Designing a small binder against 4-oxalocrotonate tautomerase

A protein surface that mixes charged side chains, greasy patches and exposed loop backbone poses an awkward chemical problem. A partner has to cover the nonpolar parts while replacing the water it strips from the polar ones. The surface here belonged to 4-oxalocrotonate tautomerase from Paracoccaceae, and the partner was a helical minibinder of 79 residues.

The target sequence was: MPFIEICDFGGPLAARKAAARDGSEALVQAFGISPDIITCYFHDSTDGYAHAGKFGDSADKMRIFVRIHAFRRETGVQNQAAMLLTKAFEAAYQLPRENIAVYFVEREMADAYHGGISASDANSREDAHI

The starting binder was: GRITLSNEELLELAQERMQALAEAFFAEHPVSADMPDEEYDAIMAEYRAEIRALYEEIQEEYQAINPSFKLTDEIFFNQ

All structures and binding outcomes were computed, and none was measured. Each step altered the current lead, initially the starting binder, which the model could not place reliably on the target.

The first step, Y47E in helix 2, gave a poorer predicted binder. It traded an aromatic ring for a carboxylate, but neither version docked convincingly, so no contacts could explain the difference.

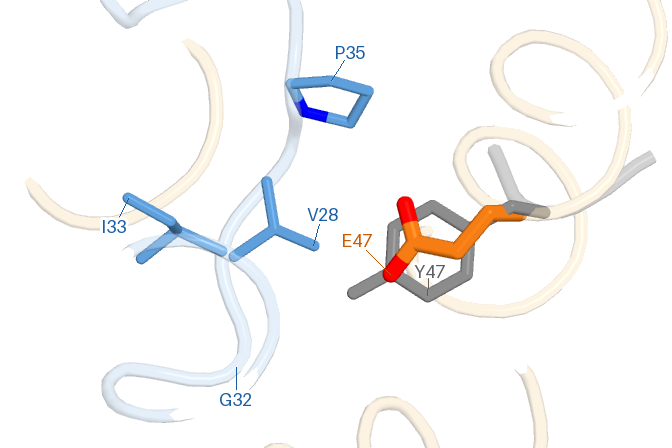
Y47E with target V28, G32, I33 and P35; in the close-ups, old side chains are gray, new ones orange and target residues blue. Each close-up shows one of several predicted models, with close polar atoms joined by dashes; the text counts only contacts that most of the models share.

Next came Y40R, also in helix 2, and the result was a better predicted binder. A well-defined complex appeared, with the arginine forming salt bridges to target D22 and E25 and lying against target R21. Pairing with the acids, which tyrosine cannot do ionically, presumably outweighed the nearby positive charge. This became the current lead.

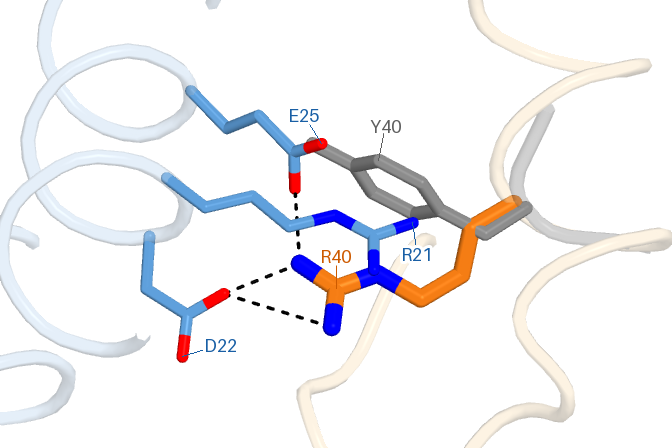
Y40R with target R21, D22 and E25.

Combining F26T in helix 1 with D73W in helix 3 produced a far poorer predicted binder. F26 had rested on target V28 and Q29, whereas D73 had no persistent partner, and the variant had no reliable placement. A small threonine would cover less of that patch, although the tryptophan may share the blame.

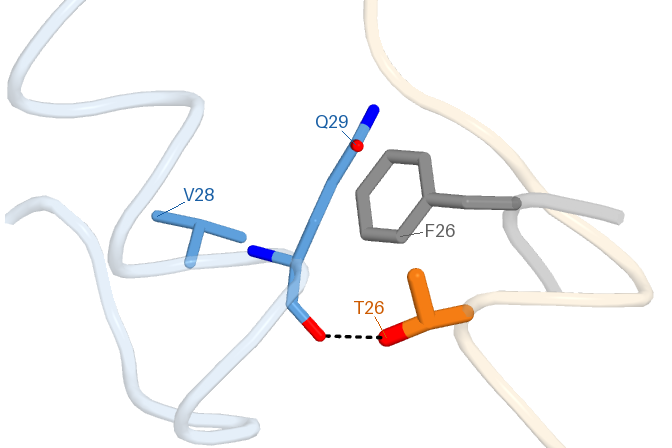
F26T with target V28 and Q29.

With the loop substitutions F69Y and Q79P, the design was about as good a predicted binder as before. Position 69 went from grazing target N123 to grazing E126, and position 79 lost a faint contact with target I37. Elsewhere, binder A22 met target Q29 while binder D41 lost its salt bridge to target R21, changes that may have offset each other. The current lead stayed.

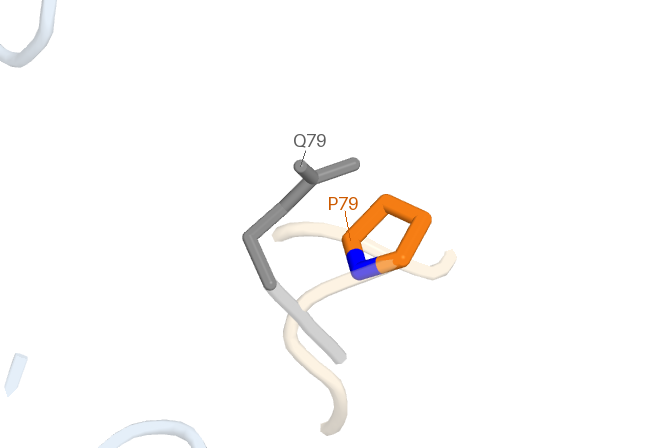
Q79P, with no target residue near enough to draw.

I51L in helix 2 and E74Y in helix 3 together made a better predicted binder. The isoleucine had only brushed target G32, but leucine, branching farther from the backbone, settled against target I33 and S34. Position 74 had no lasting contact either way. Binder T72 also reached target A119, while the D41 salt bridge was lost. Improved packing at 51 was a plausible cause, though not isolated, and both substitutions were kept.

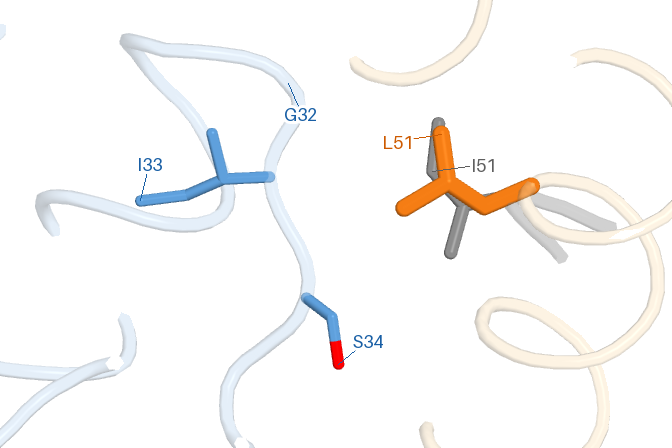
I51L with target G32, I33 and S34.

The following step joined E23Q, Y55F and F76Y, one in each helix, and yielded a poorer predicted binder. Position 76 left target H114 for I33 and the backbone of S34, Q23 newly skimmed target Q29 and Q80, and position 55 stayed out of contact. The binder shifted, pulling its L11 off target M109 and its Q19 off target F31. Those losses probably outweighed the gains.

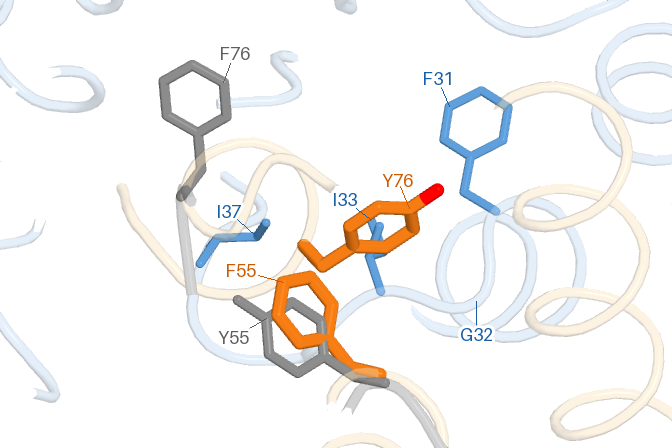
F76Y and Y55F with target F31, G32, I33 and I37.

E16Y and A22P in helix 1, along with D73P, left a much poorer predicted binder. Y16 removed a like-charge approach to target E74, and position 22 added target G32 to its Q29 contact. Position 73, however, exchanged target F71 and a salt bridge with target R73 for packing on E126. The binder moved, again losing its L11 and Q19 contacts. Proline lacks the amide hydrogen that helices rely on, so distortion was a likely contributor.

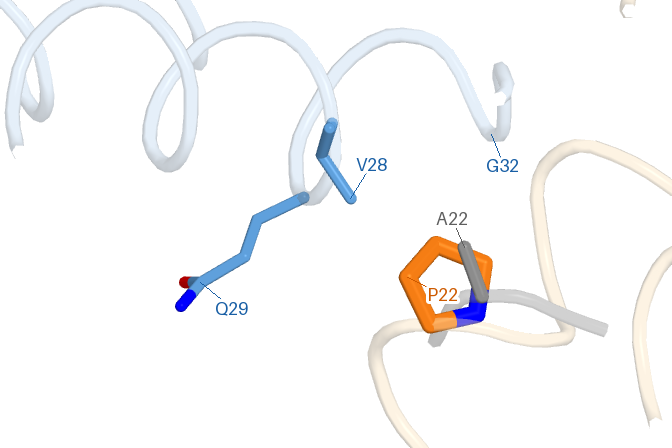
A22P with target V28, Q29 and G32.

Y47M, on its own, was a poorer predicted binder. The tyrosine had packed against target V28 and hydrogen-bonded to the backbone of target I33. Methionine kept the packing but not the bond, and binder L51 slipped off target S34. A greasy side chain alone was apparently not enough.

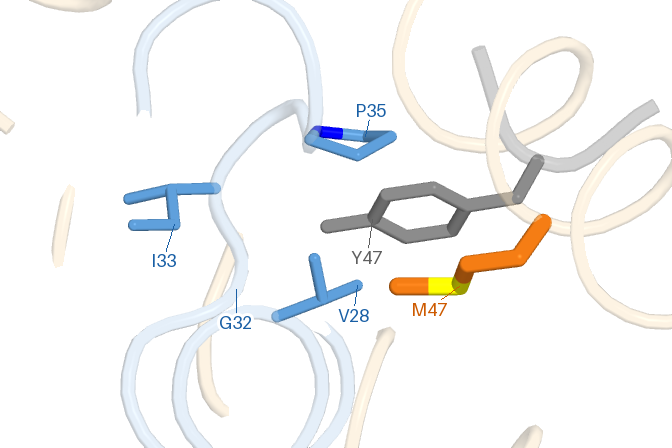
Y47M with target V28, G32, I33 and P35.

The reversal R40Y made the design a far poorer predicted binder. With the salt bridges to target D22 and E25 gone, the model could no longer settle on a complex, suggesting that this charge pairing anchored the arrangement.

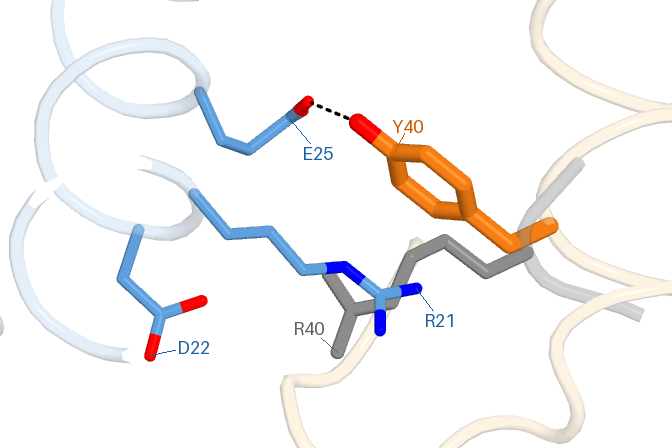
R40Y with target R21, D22 and E25.

From M18G in helix 1, F69Y and D73E came a better predicted binder. The substituted residues explained little: position 18 still just grazed target G32, Y69 lost the faint N123 contact, and E73 gave up target F71 and R73. But the binder repositioned, so that its N7 and Q15 hydrogen-bonded to the backbones of target S120 and R72, and its L11 reached target F71. That new fit may have paid for the losses. All three substitutions passed into the current lead.

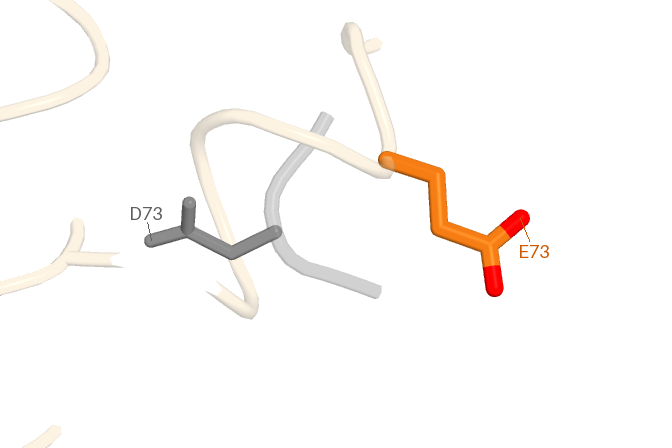
D73E, with no target residue near enough to draw.

Y55F paired with I75L, in helix 3, was neither a better nor a poorer predicted binder. Position 55 remained away from the target, while leucine at 75 kept target M109 and let go of A122, evidently a contact of little consequence. Neither was adopted.

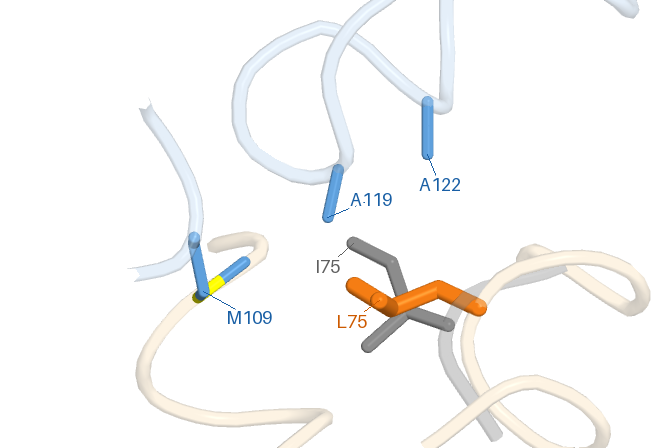
I75L with target M109, A119 and A122.

After Q19L in helix 1 and Y47R, the design was a much poorer predicted binder. Q19 had lain against target F31 and V77. Y47 by now covered target V28, I33 and P35 and hydrogen-bonded to the backbones of G32 and I33. No credible complex remained. A charge would suit that largely nonpolar patch badly, but the leucine's part could not be separated.

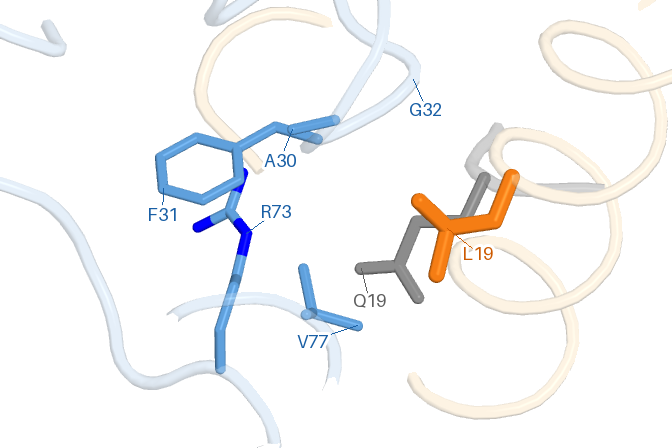
Q19L with target A30, F31, G32, R73 and V77.

Y47K alone also gave a far poorer predicted binder, with no dependable placement. Lysine offers no flat ring for target V28, I33 and P35, and its charge is costly to bury. Every replacement tried at 47 fitted the idea that both ring and hydroxyl mattered.

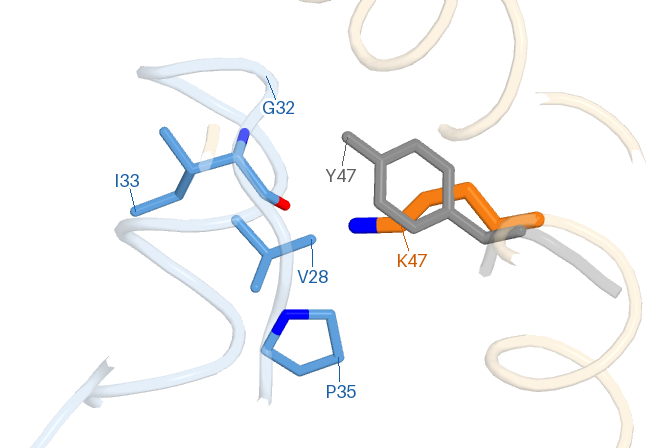
Y47K with target V28, G32, I33 and P35.

When L11V in helix 1 accompanied R40Y, a much poorer predicted binder resulted, again without a defined complex. The shorter valine might have reached target F71 and M109 less well than leucine had. Yet removing the arginine's salt bridges had already been enough for such a collapse, so this said little about valine.

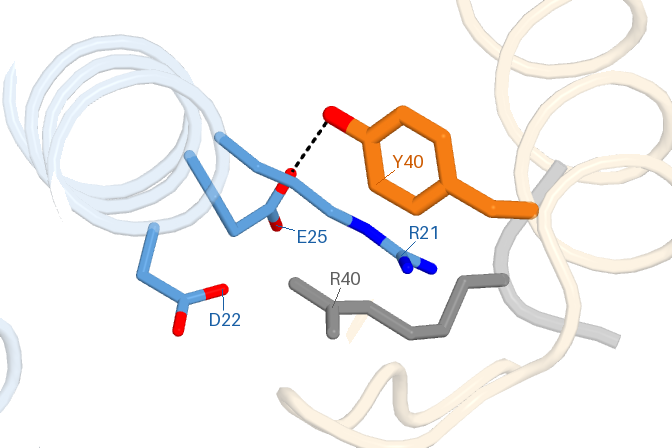
R40Y with target R21, D22 and E25.

Bringing I75L and F76Y together in helix 3 made a better predicted binder. F76 had lacked a steady partner, whereas Y76 packed on target S34 and D36 and hydrogen-bonded to both. L75 withdrew from target M109 and A122. Elsewhere, binder A22, L51 and Y69 picked up target Q29, I33 and N123, while L11 left F71 and T72 left N123. The added hydroxyl offered a reasonable explanation, but F76Y had earlier appeared in a poorer combination, so context probably mattered. The pair joined the current lead.

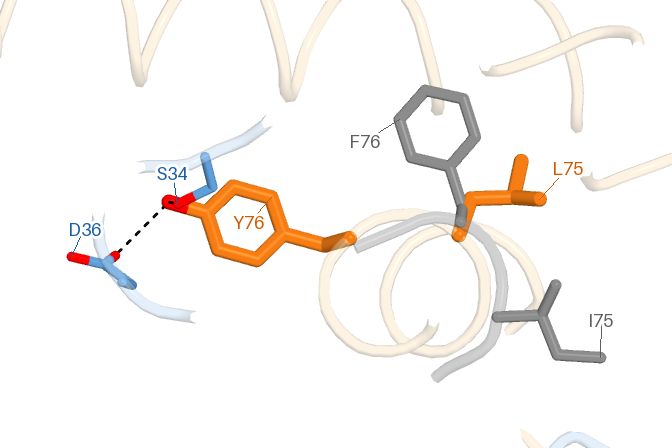
F76Y and I75L with target S34 and D36.

E8K and Q15D in helix 1, together with Y74Q, gave a far poorer predicted binder. E8 had packed on target M109, Q15 had touched target R73 and bonded to the R72 backbone, and Y74 had covered target A122 and bonded to the A119 backbone. The variant found no secure placement. Aspartate cannot donate a hydrogen bond as glutamine does, and glutamine lacks tyrosine's ring, but no single cause was established.

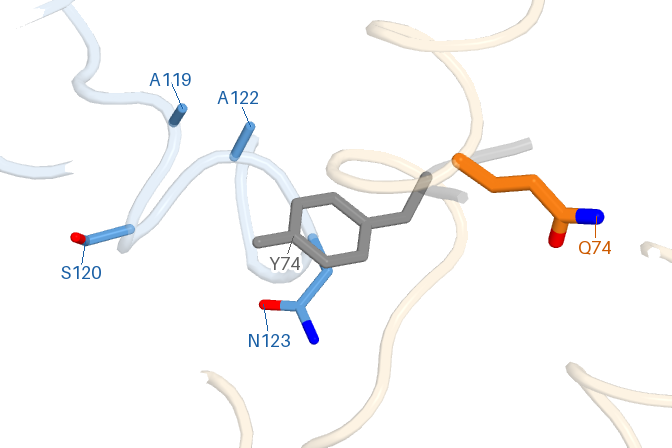
Y74Q with target A119, S120, A122 and N123.

F26L with R40E turned out a much poorer predicted binder, which the model could not dock with confidence. Glutamate would repel target D22 and E25, the acids that arginine had paired with, and leucine might cover target V28 and Q29 less fully than phenylalanine. Either could have contributed.

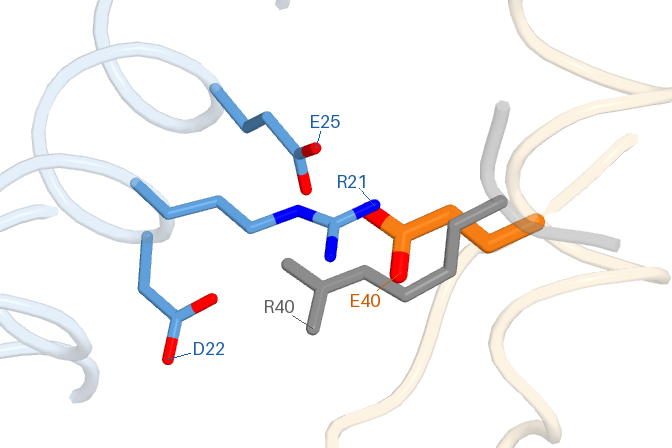
R40E with target R21, D22 and E25.

The best design overall therefore carried M18G, Y40R, I51L, F69Y, D73E, E74Y, I75L and F76Y. It was a far better predicted binder than the start, with a confidently modelled interface.

Its sequence was: GRITLSNEELLELAQERGQALAEAFFAEHPVSADMPDEERDAIMAEYRAELRALYEEIQEEYQAINPSYKLTEYLYFNQ

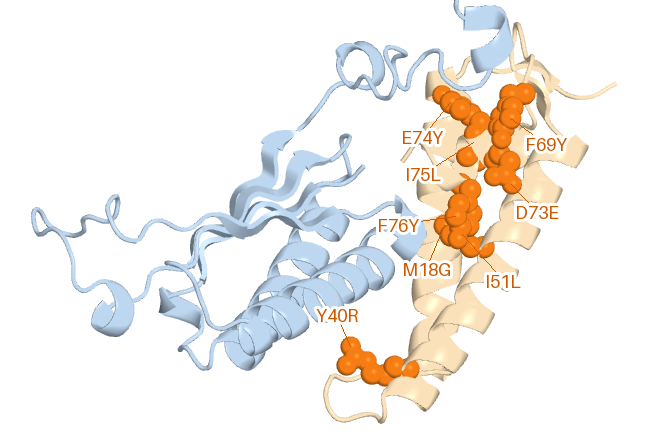
The final complex, with the target pale blue, the binder pale orange and side chains that differ from the start as orange spheres.

What did this target want? The predictions most clearly favored arginine at binder position 40, facing target D22 and E25, and tyrosine at 47, supplying a ring for target V28, I33 and P35 and hydrogen bonds to the loop backbone. In the final model, binder D37 and D41 paired with target R21, and binder R48 with target D36.

With less direct evidence, the predictions favored an aromatic ring at binder 26 over target V28 and Q29, leucine at 51 against target I33 and S34, and tyrosine at 76 beside target S34 and D36. Binder N7, Q15 and Y74 provided polar groups for the target's exposed backbone, while L11 and Q19 covered target M109 and F31. They argued against losing the positive charge at 40, putting a charge or a plain hydrophobe at 47 and, more tentatively, placing prolines in the helices.